# Antibody Fv variants against a bacterial secondary thiamine-phosphate synthase enzyme

Target, bacterial secondary thiamine-phosphate synthase enzyme: MQEFSLSTPAEGFIDITGKVNEALSASGIKNGICLVFVPHTTAGVTINENADPAVVTDMLAAFSLLVPDIAYRHQEGNSPAHIKASLVGSSVSLPVINGTMRLGTWQGIYFCEFDGPRRRRVCVSFVGG

Starting Fv, with heavy (HC) and light (LC) chains each numbered sequentially: VH: QVQLQESGPGLVKPSETLSLTCTVSGFPIGNDEYHWVRQAPGKGLEWLGVILDTGSHNYNTPFTSRLTISVDTSKNQFSLKLSSVTAADTAVYYCARADDGFNAHWGQGTLVTVSS VL: EIVLTQSPDFQSVTPKEKVTITCRASQSVGIHLHWYQQKPDQSPKLLIKHATTLESGIPSRFSGSGSGTDFTLTINSLEAEDAATYYCQQSLEEPLTFGQGTKLEIK

The predicted pose of the binder on its target:
Amino acid sequence: MQEFSLSTPAEGFIDITGKVNEALSASGIKNGICLVFVPHTTAGVTINENADPAVVTDMLAAFSLLVPDIAYRHQEGNSPAHIKASLVGSSVSLPVINGTMRLGTWQGIYFCEFDGPRRRRVCVSFVGG
Amino acid sequence: QVQLQESGPGLVKPSETLSLTCTVSGFPIGNDEYHWVRQAPGKGLEWLGVILDTGSHNYNTPFTSRLTISVDTSKNQFSLKLSSVTAADTAVYYCARADDGFNAHWGQGTLVTVSS
Amino acid sequence: EIVLTQSPDFQSVTPKEKVTITCRASQSVGIHLHWYQQKPDQSPKLLIKHATTLESGIPSRFSGSGSGTDFTLTINSLEAEDAATYYCQQSLEEPLTFGQGTKLEIK
């Protein structure tokens, strides 16, 4: 298992595909499964389009509407971030074939920040087949 | 309250290995980042590298072939080894604990002189 | 590698005056820019985190501003104890880098 840190904006999606590729190369795995895990309760990870930045802009705007402003009880005041993190999820997994991740042409791996700016950790594990 | 203290030899011969240990007290080594930073006499601060409690690390580019940073969570320590030293490696060496990318806790620093 | 350039390198200042130190990044670092004070023979001390946030226990005469590539540390009414070298540091990406430092002396 490998870990890396990244600096995040207040809210946003960060393309971490390059960092995960570096971890894959260091692992020496040619075929198997890549697991990307975000060990935070106010951030997540997803696979989505990394070609047009408007996709991320639209997703963030829509998440703001999906998570309503209500009287939350959590003392830290960041319940919307917890909810968004739960909607996105804390892990993704994908096949590794011939030393590469099996991503579609438009797919990137996004770290999803909902309660930044912060220094965050990402865990990357590989299981060889 | 968190305290960091560097220890190790203050004098190292050229071509040998500089070895330092940072002892952390008042808080167990955990989910933070642990850094080494150095400062040559009369010069600015230079980041050497970082290690996480899991052993995952990253080194500044000029040092990737000579630098090893390690962590021993059972002793609450992390360490630095810099091989093949020259006079250019003479500096005050600081260990630091960072949360959120900034170093809030620094050791007092230890001067290491590289000399015959 | 992100290069941080501070200005000025050195400034001789009179107590109670306003002092401004700048830090320019070679590429945007967002708000991932921090300021440290270092007195002679001492470790660096964190003053400002995330460009503008004052660290606990730091006097309110210190403030930070800016984002992206241009950042400023301000000392609003200089005190004799503020004579030190000041460094900016970015944490957007590794390798983490520091500015070359700005030395303040009291006239």

All structures here were predicted, and the binding outcomes were computed from their interfaces rather than measured.

## Trial 1: HC G101R + LC H32F

HC G101R + LC H32F gave a far better predicted binder than the start and became the reference. LC His32 had rested against target Ser7 and hydrogen-bonded to the backbone of target Thr8; phenylalanine gave up that bond and packed against both residues. HC Gly101 had only grazed target Arg119, whereas arginine lay along target Arg118 despite their like charges.

Nearby, HC Asp100 gained a salt bridge to target Arg118 and now used its own backbone to bond to that of target Arg119, a residue HC Phe102 also began packing against. Closer packing plausibly outweighed the repulsion, though neither mutation could be credited alone.

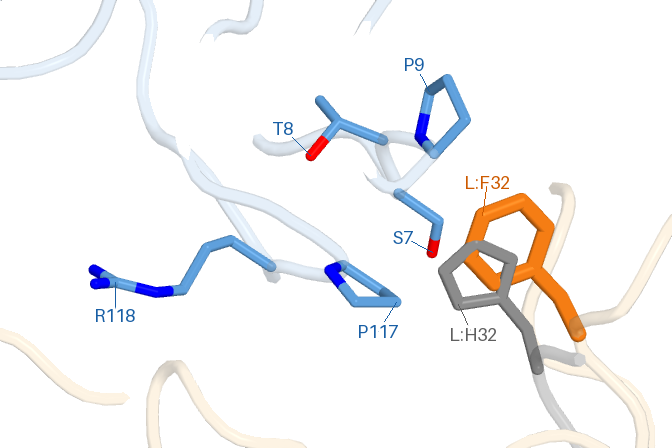
LC H32F, with the old side chain gray, the new one orange, and target residues including Ser7, Thr8 and Pro9 blue. In every panel, a dashed line is a polar contact in that particular model; the text follows the consensus of the predictions, so the two can differ.

## Trial 2: HC N31F + HC D99L

With HC N31F + HC D99L, the modelled interface deteriorated sharply, and the pair was dropped. In the reference, HC Asn31 packed against and hydrogen-bonded to target Arg121, while HC Asp99 just brushed target Arg119. The variant could not be placed reliably on the target, so there were no new contacts to interpret. Either hydrophobic replacement might have disturbed its loop, but the cause remained unresolved.

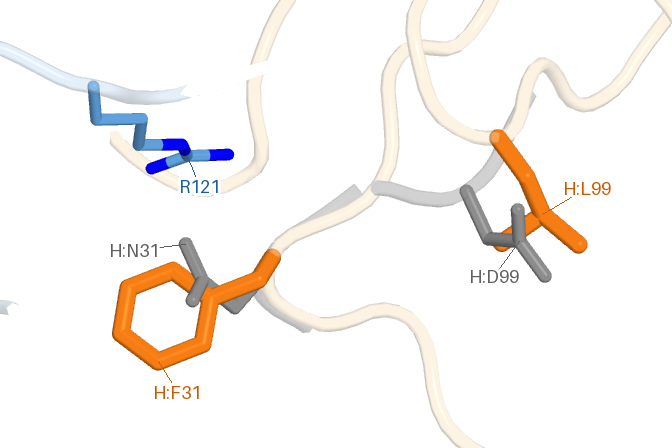
HC N31F + HC D99L laid onto the reference pose, with target Arg121.

## Trial 3: HC L52G + HC F102S

HC L52G + HC F102S was computed to be unfavorable, so the reference stood. HC Leu52 in CDR-H2 had packed against target Glu3 and Arg121; glycine kept only a faint contact with the latter. HC Phe102 in CDR-H3 had covered target Ser7, Arg118 and Arg119, while serine made no lasting contact. Even charged side chains offer methylene groups to pack against, and stripping away their nonpolar partners probably hurt at one or both positions.

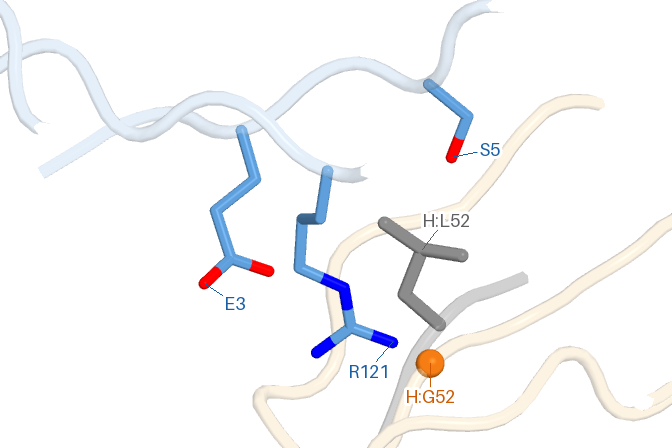
HC L52G with target Glu3, Ser5 and Arg121.

## Trial 4: HC N31P + LC L96F

The variant carrying HC N31P + LC L96F was a better predicted binder and took over as the reference. LC Leu96 in CDR-L3 had made no consistent contact, but the larger phenylalanine reached target Arg119, while HC Phe102 lost its packing there. In CDR-H1, HC Pro31 gave up the asparagine's hydrogen bond and most of its contact with target Arg121. An aromatic face suits arginine, and proline can stiffen a loop, so either mutation could have contributed.

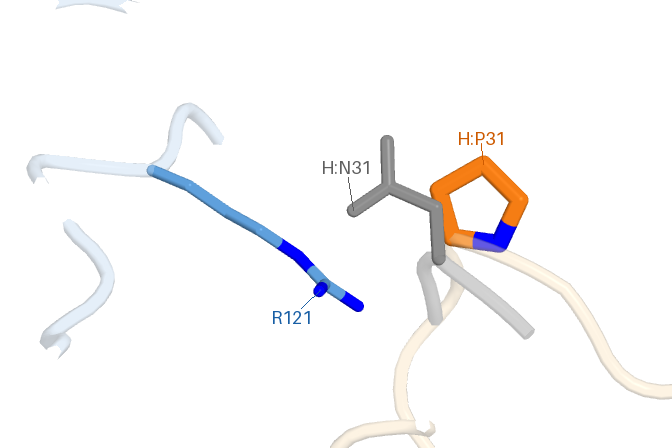
HC N31P beside target Arg121.

## Trial 5: HC A98L

HC A98L improved the modelled interface and was carried forward into the reference. Alanine at this CDR-H3 position had no stable contact with the target, whereas leucine packed against target Arg119. HC Phe102 regained its contact with that arginine, and LC Ser91 added a hydrogen bond to target Ser7. This gain belonged to a single mutation, most likely because the longer side chain filled space beside the arginine.

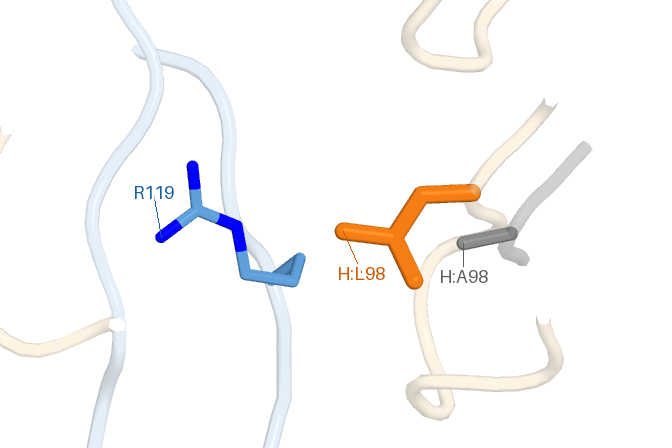
HC A98L beside target Arg119.

## Trial 6: HC L52Y

HC L52Y was computed to be roughly neutral and was not kept. Tyrosine preserved the leucine's packing against target Glu3 and Arg121, reached target Phe4, and hydrogen-bonded to the side chain and backbone of target Ser5. However, LC Glu94 lost its salt bridge to target Arg119, and the HC Ser56 hydrogen bond moved from the backbone of target Glu3 to its side chain. Local gains may have been offset elsewhere.

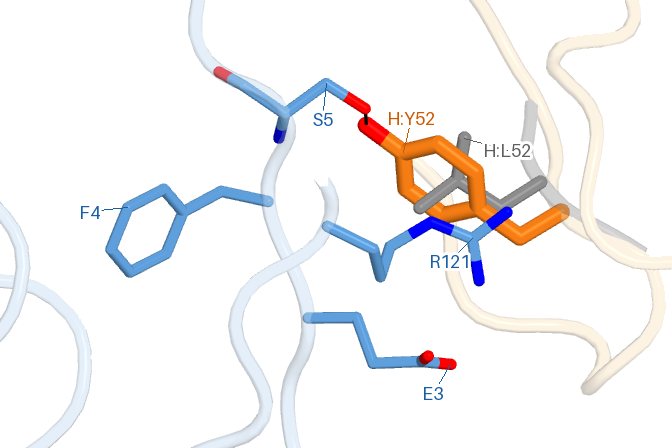
HC L52Y with target Glu3, Phe4, Ser5 and Arg121.

## Trial 7: HC D100T

Predicted binding hardly moved with HC D100T, and the reference stayed. Threonine replaced the aspartate's salt bridge to target Arg118 with packing, kept the main-chain pairing with target Arg119, and added a hydrogen bond to that residue's backbone. HC Arg101 stopped packing against target Arg118. The negative charge seemed dispensable when other contacts took its place.

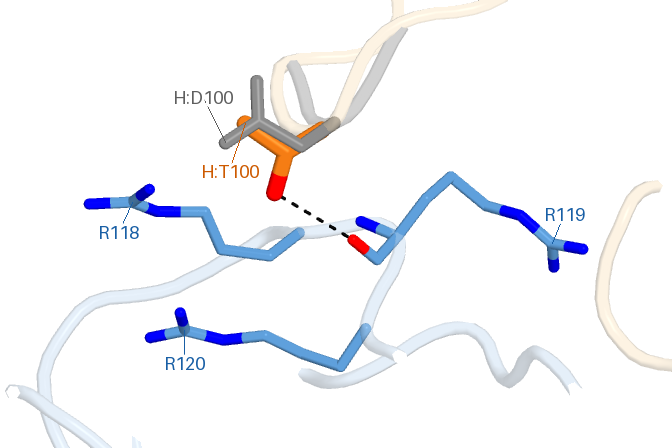
HC D100T with target Arg118, Arg119 and Arg120.

## Trial 8: HC T54Y + HC R101W

HC T54Y + HC R101W produced a comparable predicted binder, which did not displace the reference. HC Thr54 had hydrogen-bonded to and packed against target Glu3; tyrosine leaned on target Met1 instead, and HC Leu52 picked up target Phe4. HC Trp101 still packed against target Arg118, shedding both the arginine's repulsion there and its salt bridge to target Glu76. These trades may have cancelled out.

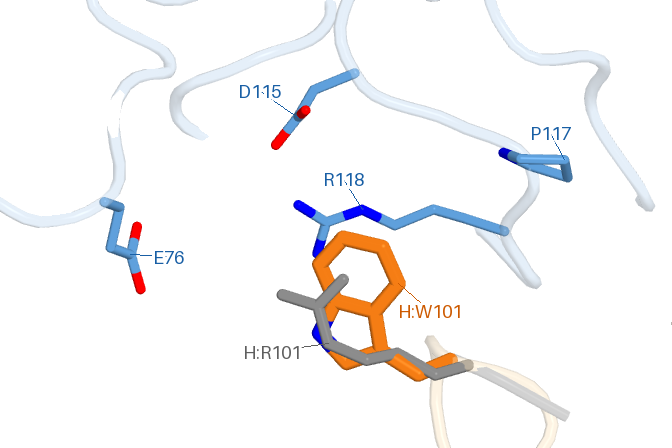
HC R101W with target Glu76, Asp115, Pro117 and Arg118.

## Trial 9: HC L98V + HC D100L

HC L98V + HC D100L made a poorer predicted binder and was set aside. The shorter HC Val98 scarcely reached target Arg119, where leucine had packed. HC Leu100 retained the backbone bond to that residue but exchanged the salt bridge to target Arg118 for packing, and HC Arg101 lost its own packing there.

Given trials 5 and 7, the shortening at HC 98 was a reasonable suspect. Still, leucine at HC 100 lacked threonine's hydroxyl and could have shared the cost.

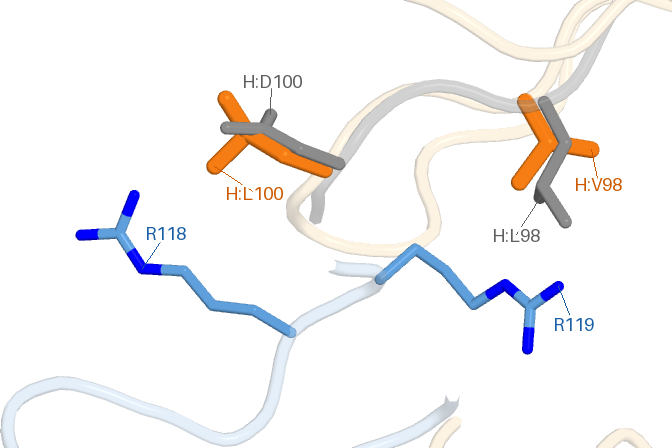
HC L98V + HC D100L with target Arg118 and Arg119.

## Trial 10: HC S56T + LC F32T

After HC S56T + LC F32T, the modelled interface deteriorated, so neither was retained. LC Phe32 in CDR-L1 had spanned target Ser7, Thr8 and Pro9, where a strand runs into a loop; threonine covered only the serine. HC Thr56 still packed against target Glu3 but bonded to its side chain instead of its backbone. HC Phe102 also lost its packing against target Arg119. Removing the broad LC ring was the likelier cause, although it was not tested alone.

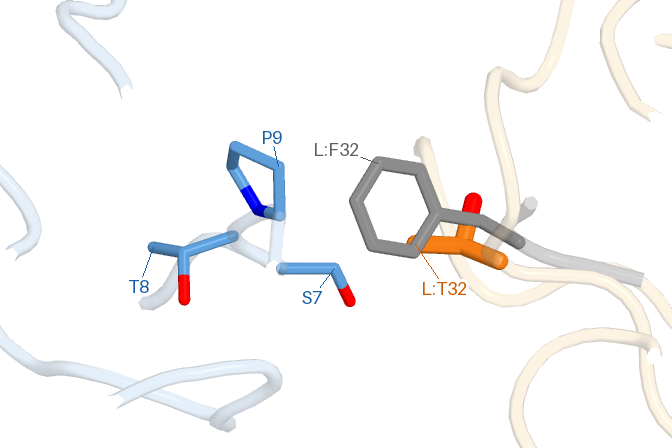
LC F32T with target Ser7, Thr8 and Pro9.

## Trial 11: LC E55M + LC L92E

LC E55M + LC L92E had little computed effect, leaving the reference in place. Neither glutamate nor methionine at LC 55 engaged the target. LC Leu92 had only skimmed target Ser7, and glutamate there found no regular partner. Both positions apparently had little to lose.

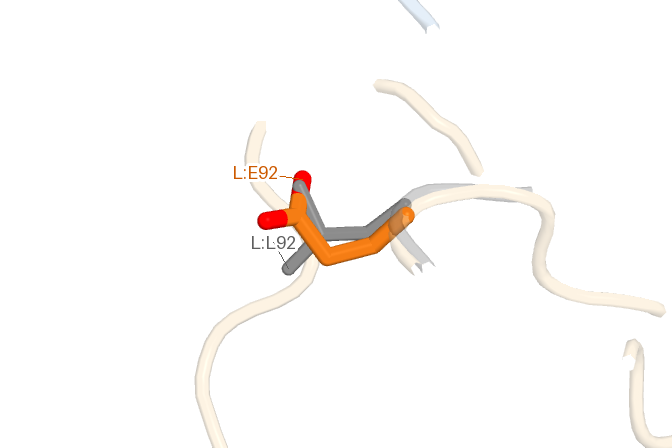
LC L92E, with no target residue near enough to draw.

## Trial 12: HC T54L + LC E94L

With HC T54L + LC E94L, the modelled interface held about level, and the pair was not adopted. HC Leu54 lost the threonine's hydrogen bond and only brushed target Met1 and Glu3, while HC Leu52 gained packing against target Phe4. LC Leu94 lost the glutamate's salt bridge to target Arg119 and made no replacement contact. Polar groups must shed water to pair up, which may explain why these interactions were worth little overall.

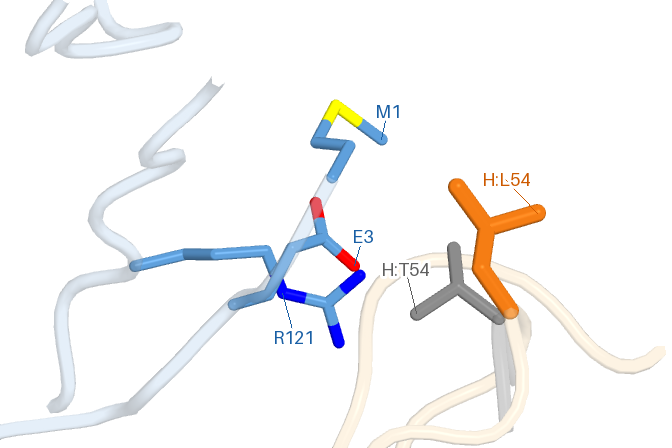
HC T54L with target Met1, Glu3 and Arg121.

## Trial 13: HC E33S + HC D53Q

HC E33S + HC D53Q was computed to be strongly unfavorable and was discarded. HC Glu33 in CDR-H1 had formed a salt bridge to target Arg119 and a hydrogen bond to target Ser5; serine reached neither. HC Asp53 in CDR-H2 had formed a salt bridge to target Arg121, which neutral glutamine hardly contacted. LC Ser91 also lost a hydrogen bond to target Ser7.

Neither a new backbone bond from HC Pro31 to target Arg121 nor relief of the repulsion near target Glu3 made up for this. At least one of these acids therefore appeared important.

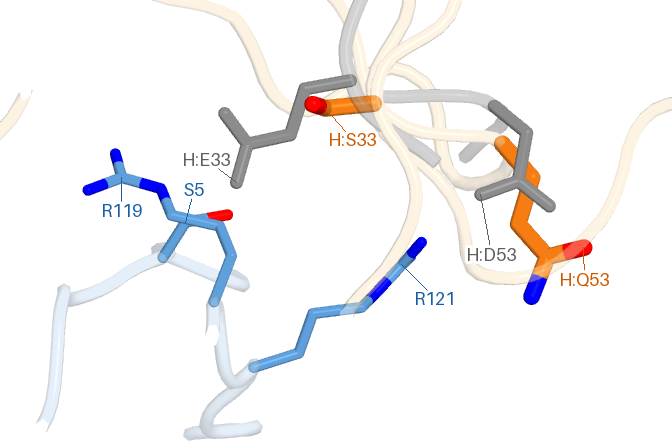
HC E33S + HC D53Q with target Ser5, Arg119 and Arg121.

## Trial 14: HC D32S

HC D32S was about as good a predicted binder as the reference, which was retained. HC Asp32 had hydrogen-bonded to target Arg121 through its backbone, and serine did the same. Although this acid sat near an arginine, its contact did not use the carboxylate, which probably explained the tolerance.

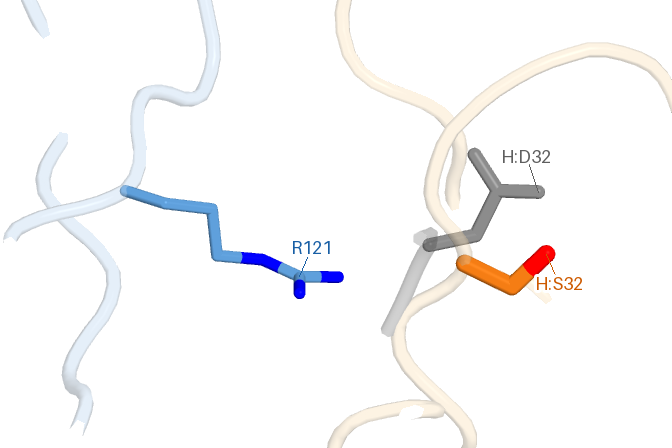
HC D32S beside target Arg121.

## Trial 15: LC T52S

LC T52S left predicted binding essentially unchanged and was not carried forward. Neither residue at this CDR-L2 position kept contact with the target, so removing a methyl group presumably cost the interface nothing.

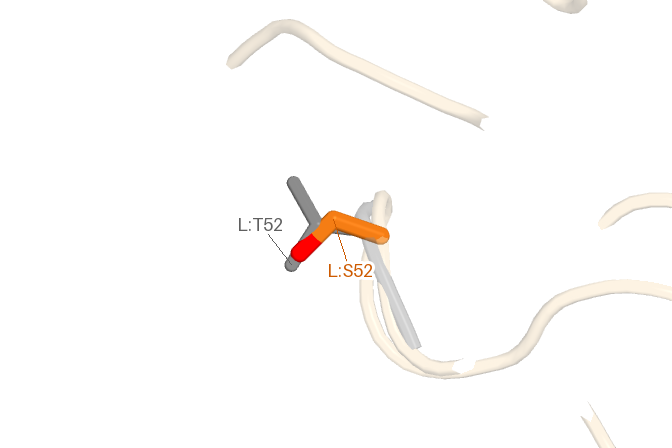
LC T52S, with no target residue within drawing distance.

## Trial 16: HC S56A + LC L92D

The computed effect of HC S56A + LC L92D was negligible, and the reference remained. HC Ala56 lost the serine's bond to the backbone of target Glu3 and most of its packing. That target glutamate also lost contact with HC Leu52 but no longer sat near the like charge of HC Asp53, a possible compensation. LC Asp92 gave up only the leucine's marginal contact with target Ser7.

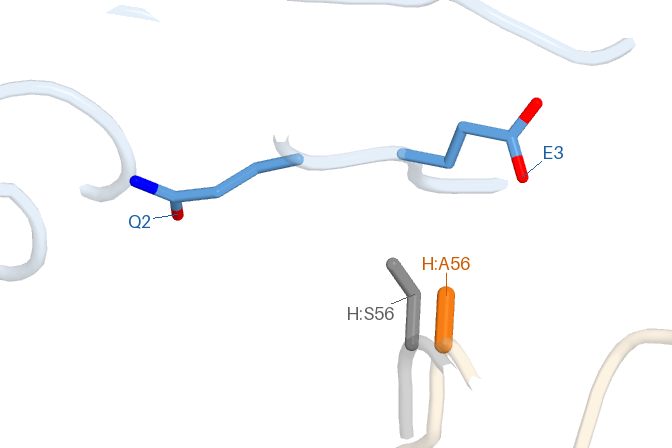
HC S56A with target Gln2 and Glu3.

## Trial 17: HC P31E + HC T54R

HC P31E + HC T54R neither clearly improved nor weakened the modelled interface, and the reference was kept. HC Glu31 made a backbone hydrogen bond to target Arg121, which proline had merely grazed. HC Arg54 lost the threonine's hydrogen bond and packing at target Glu3, making only glancing contact. Placing an opposite charge nearby was not enough to form a salt bridge.

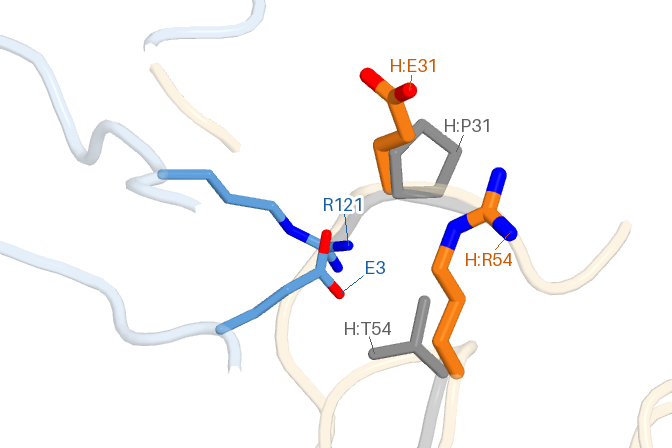
HC P31E + HC T54R with target Glu3 and Arg121.

## Overall best: HC N31P + HC A98L + HC G101R + LC H32F + LC L96F

The reference from trial 5 ranked best. It was a far better predicted binder than the start, with a confidently modelled interface.

Final sequence: VH: QVQLQESGPGLVKPSETLSLTCTVSGFPIGPDEYHWVRQAPGKGLEWLGVILDTGSHNYNTPFTSRLTISVDTSKNQFSLKLSSVTAADTAVYYCARLDDRFNAHWGQGTLVTVSS VL: EIVLTQSPDFQSVTPKEKVTITCRASQSVGIFLHWYQQKPDQSPKLLIKHATTLESGIPSRFSGSGSGTDFTLTINSLEAEDAATYYCQQSLEEPFTFGQGTKLEIK

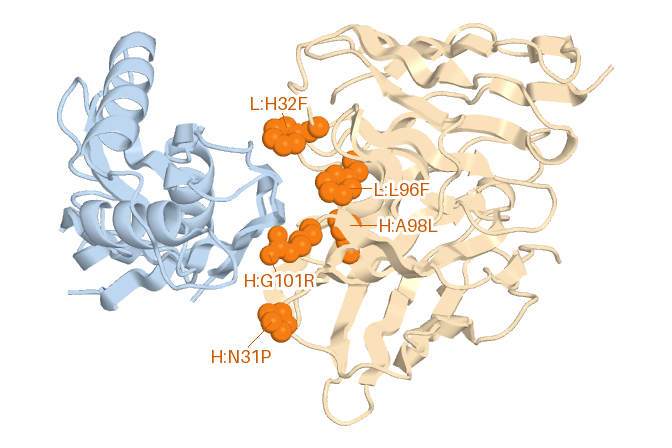
The whole final complex, with the target pale blue, the binder pale orange, and side chains differing from the start as orange spheres.

## What the predictions favored

The predictions favored a binder that met target Arg118, Arg119 and Arg121 with both charge pairing and nonpolar bulk. HC Glu33 and HC Asp53 supplied acids for target Arg119 and Arg121, respectively. HC Leu98, HC Phe102 and LC Phe96 packed around target Arg119, with the leucine's benefit the only one isolated. Beside target Arg118, a large residue at HC 101, arginine or tryptophan, was accommodated. HC 100 paired with the target backbone and accepted aspartate or threonine.

Paired mutations also suggested a preference for phenylalanine at LC 32, across target Ser7 to Pro9, and a substantial side chain at HC 52, where leucine and tyrosine performed alike. HC 32 and 54 and LC 52, 55, 92 and 94 tolerated the replacements tried.

On these predictions, the changes to avoid were neutralizing HC 33 and 53 together, shrinking the packing residues at HC 52, 98 and 102 or LC 32, and combining phenylalanine at HC 31 with leucine at HC 99.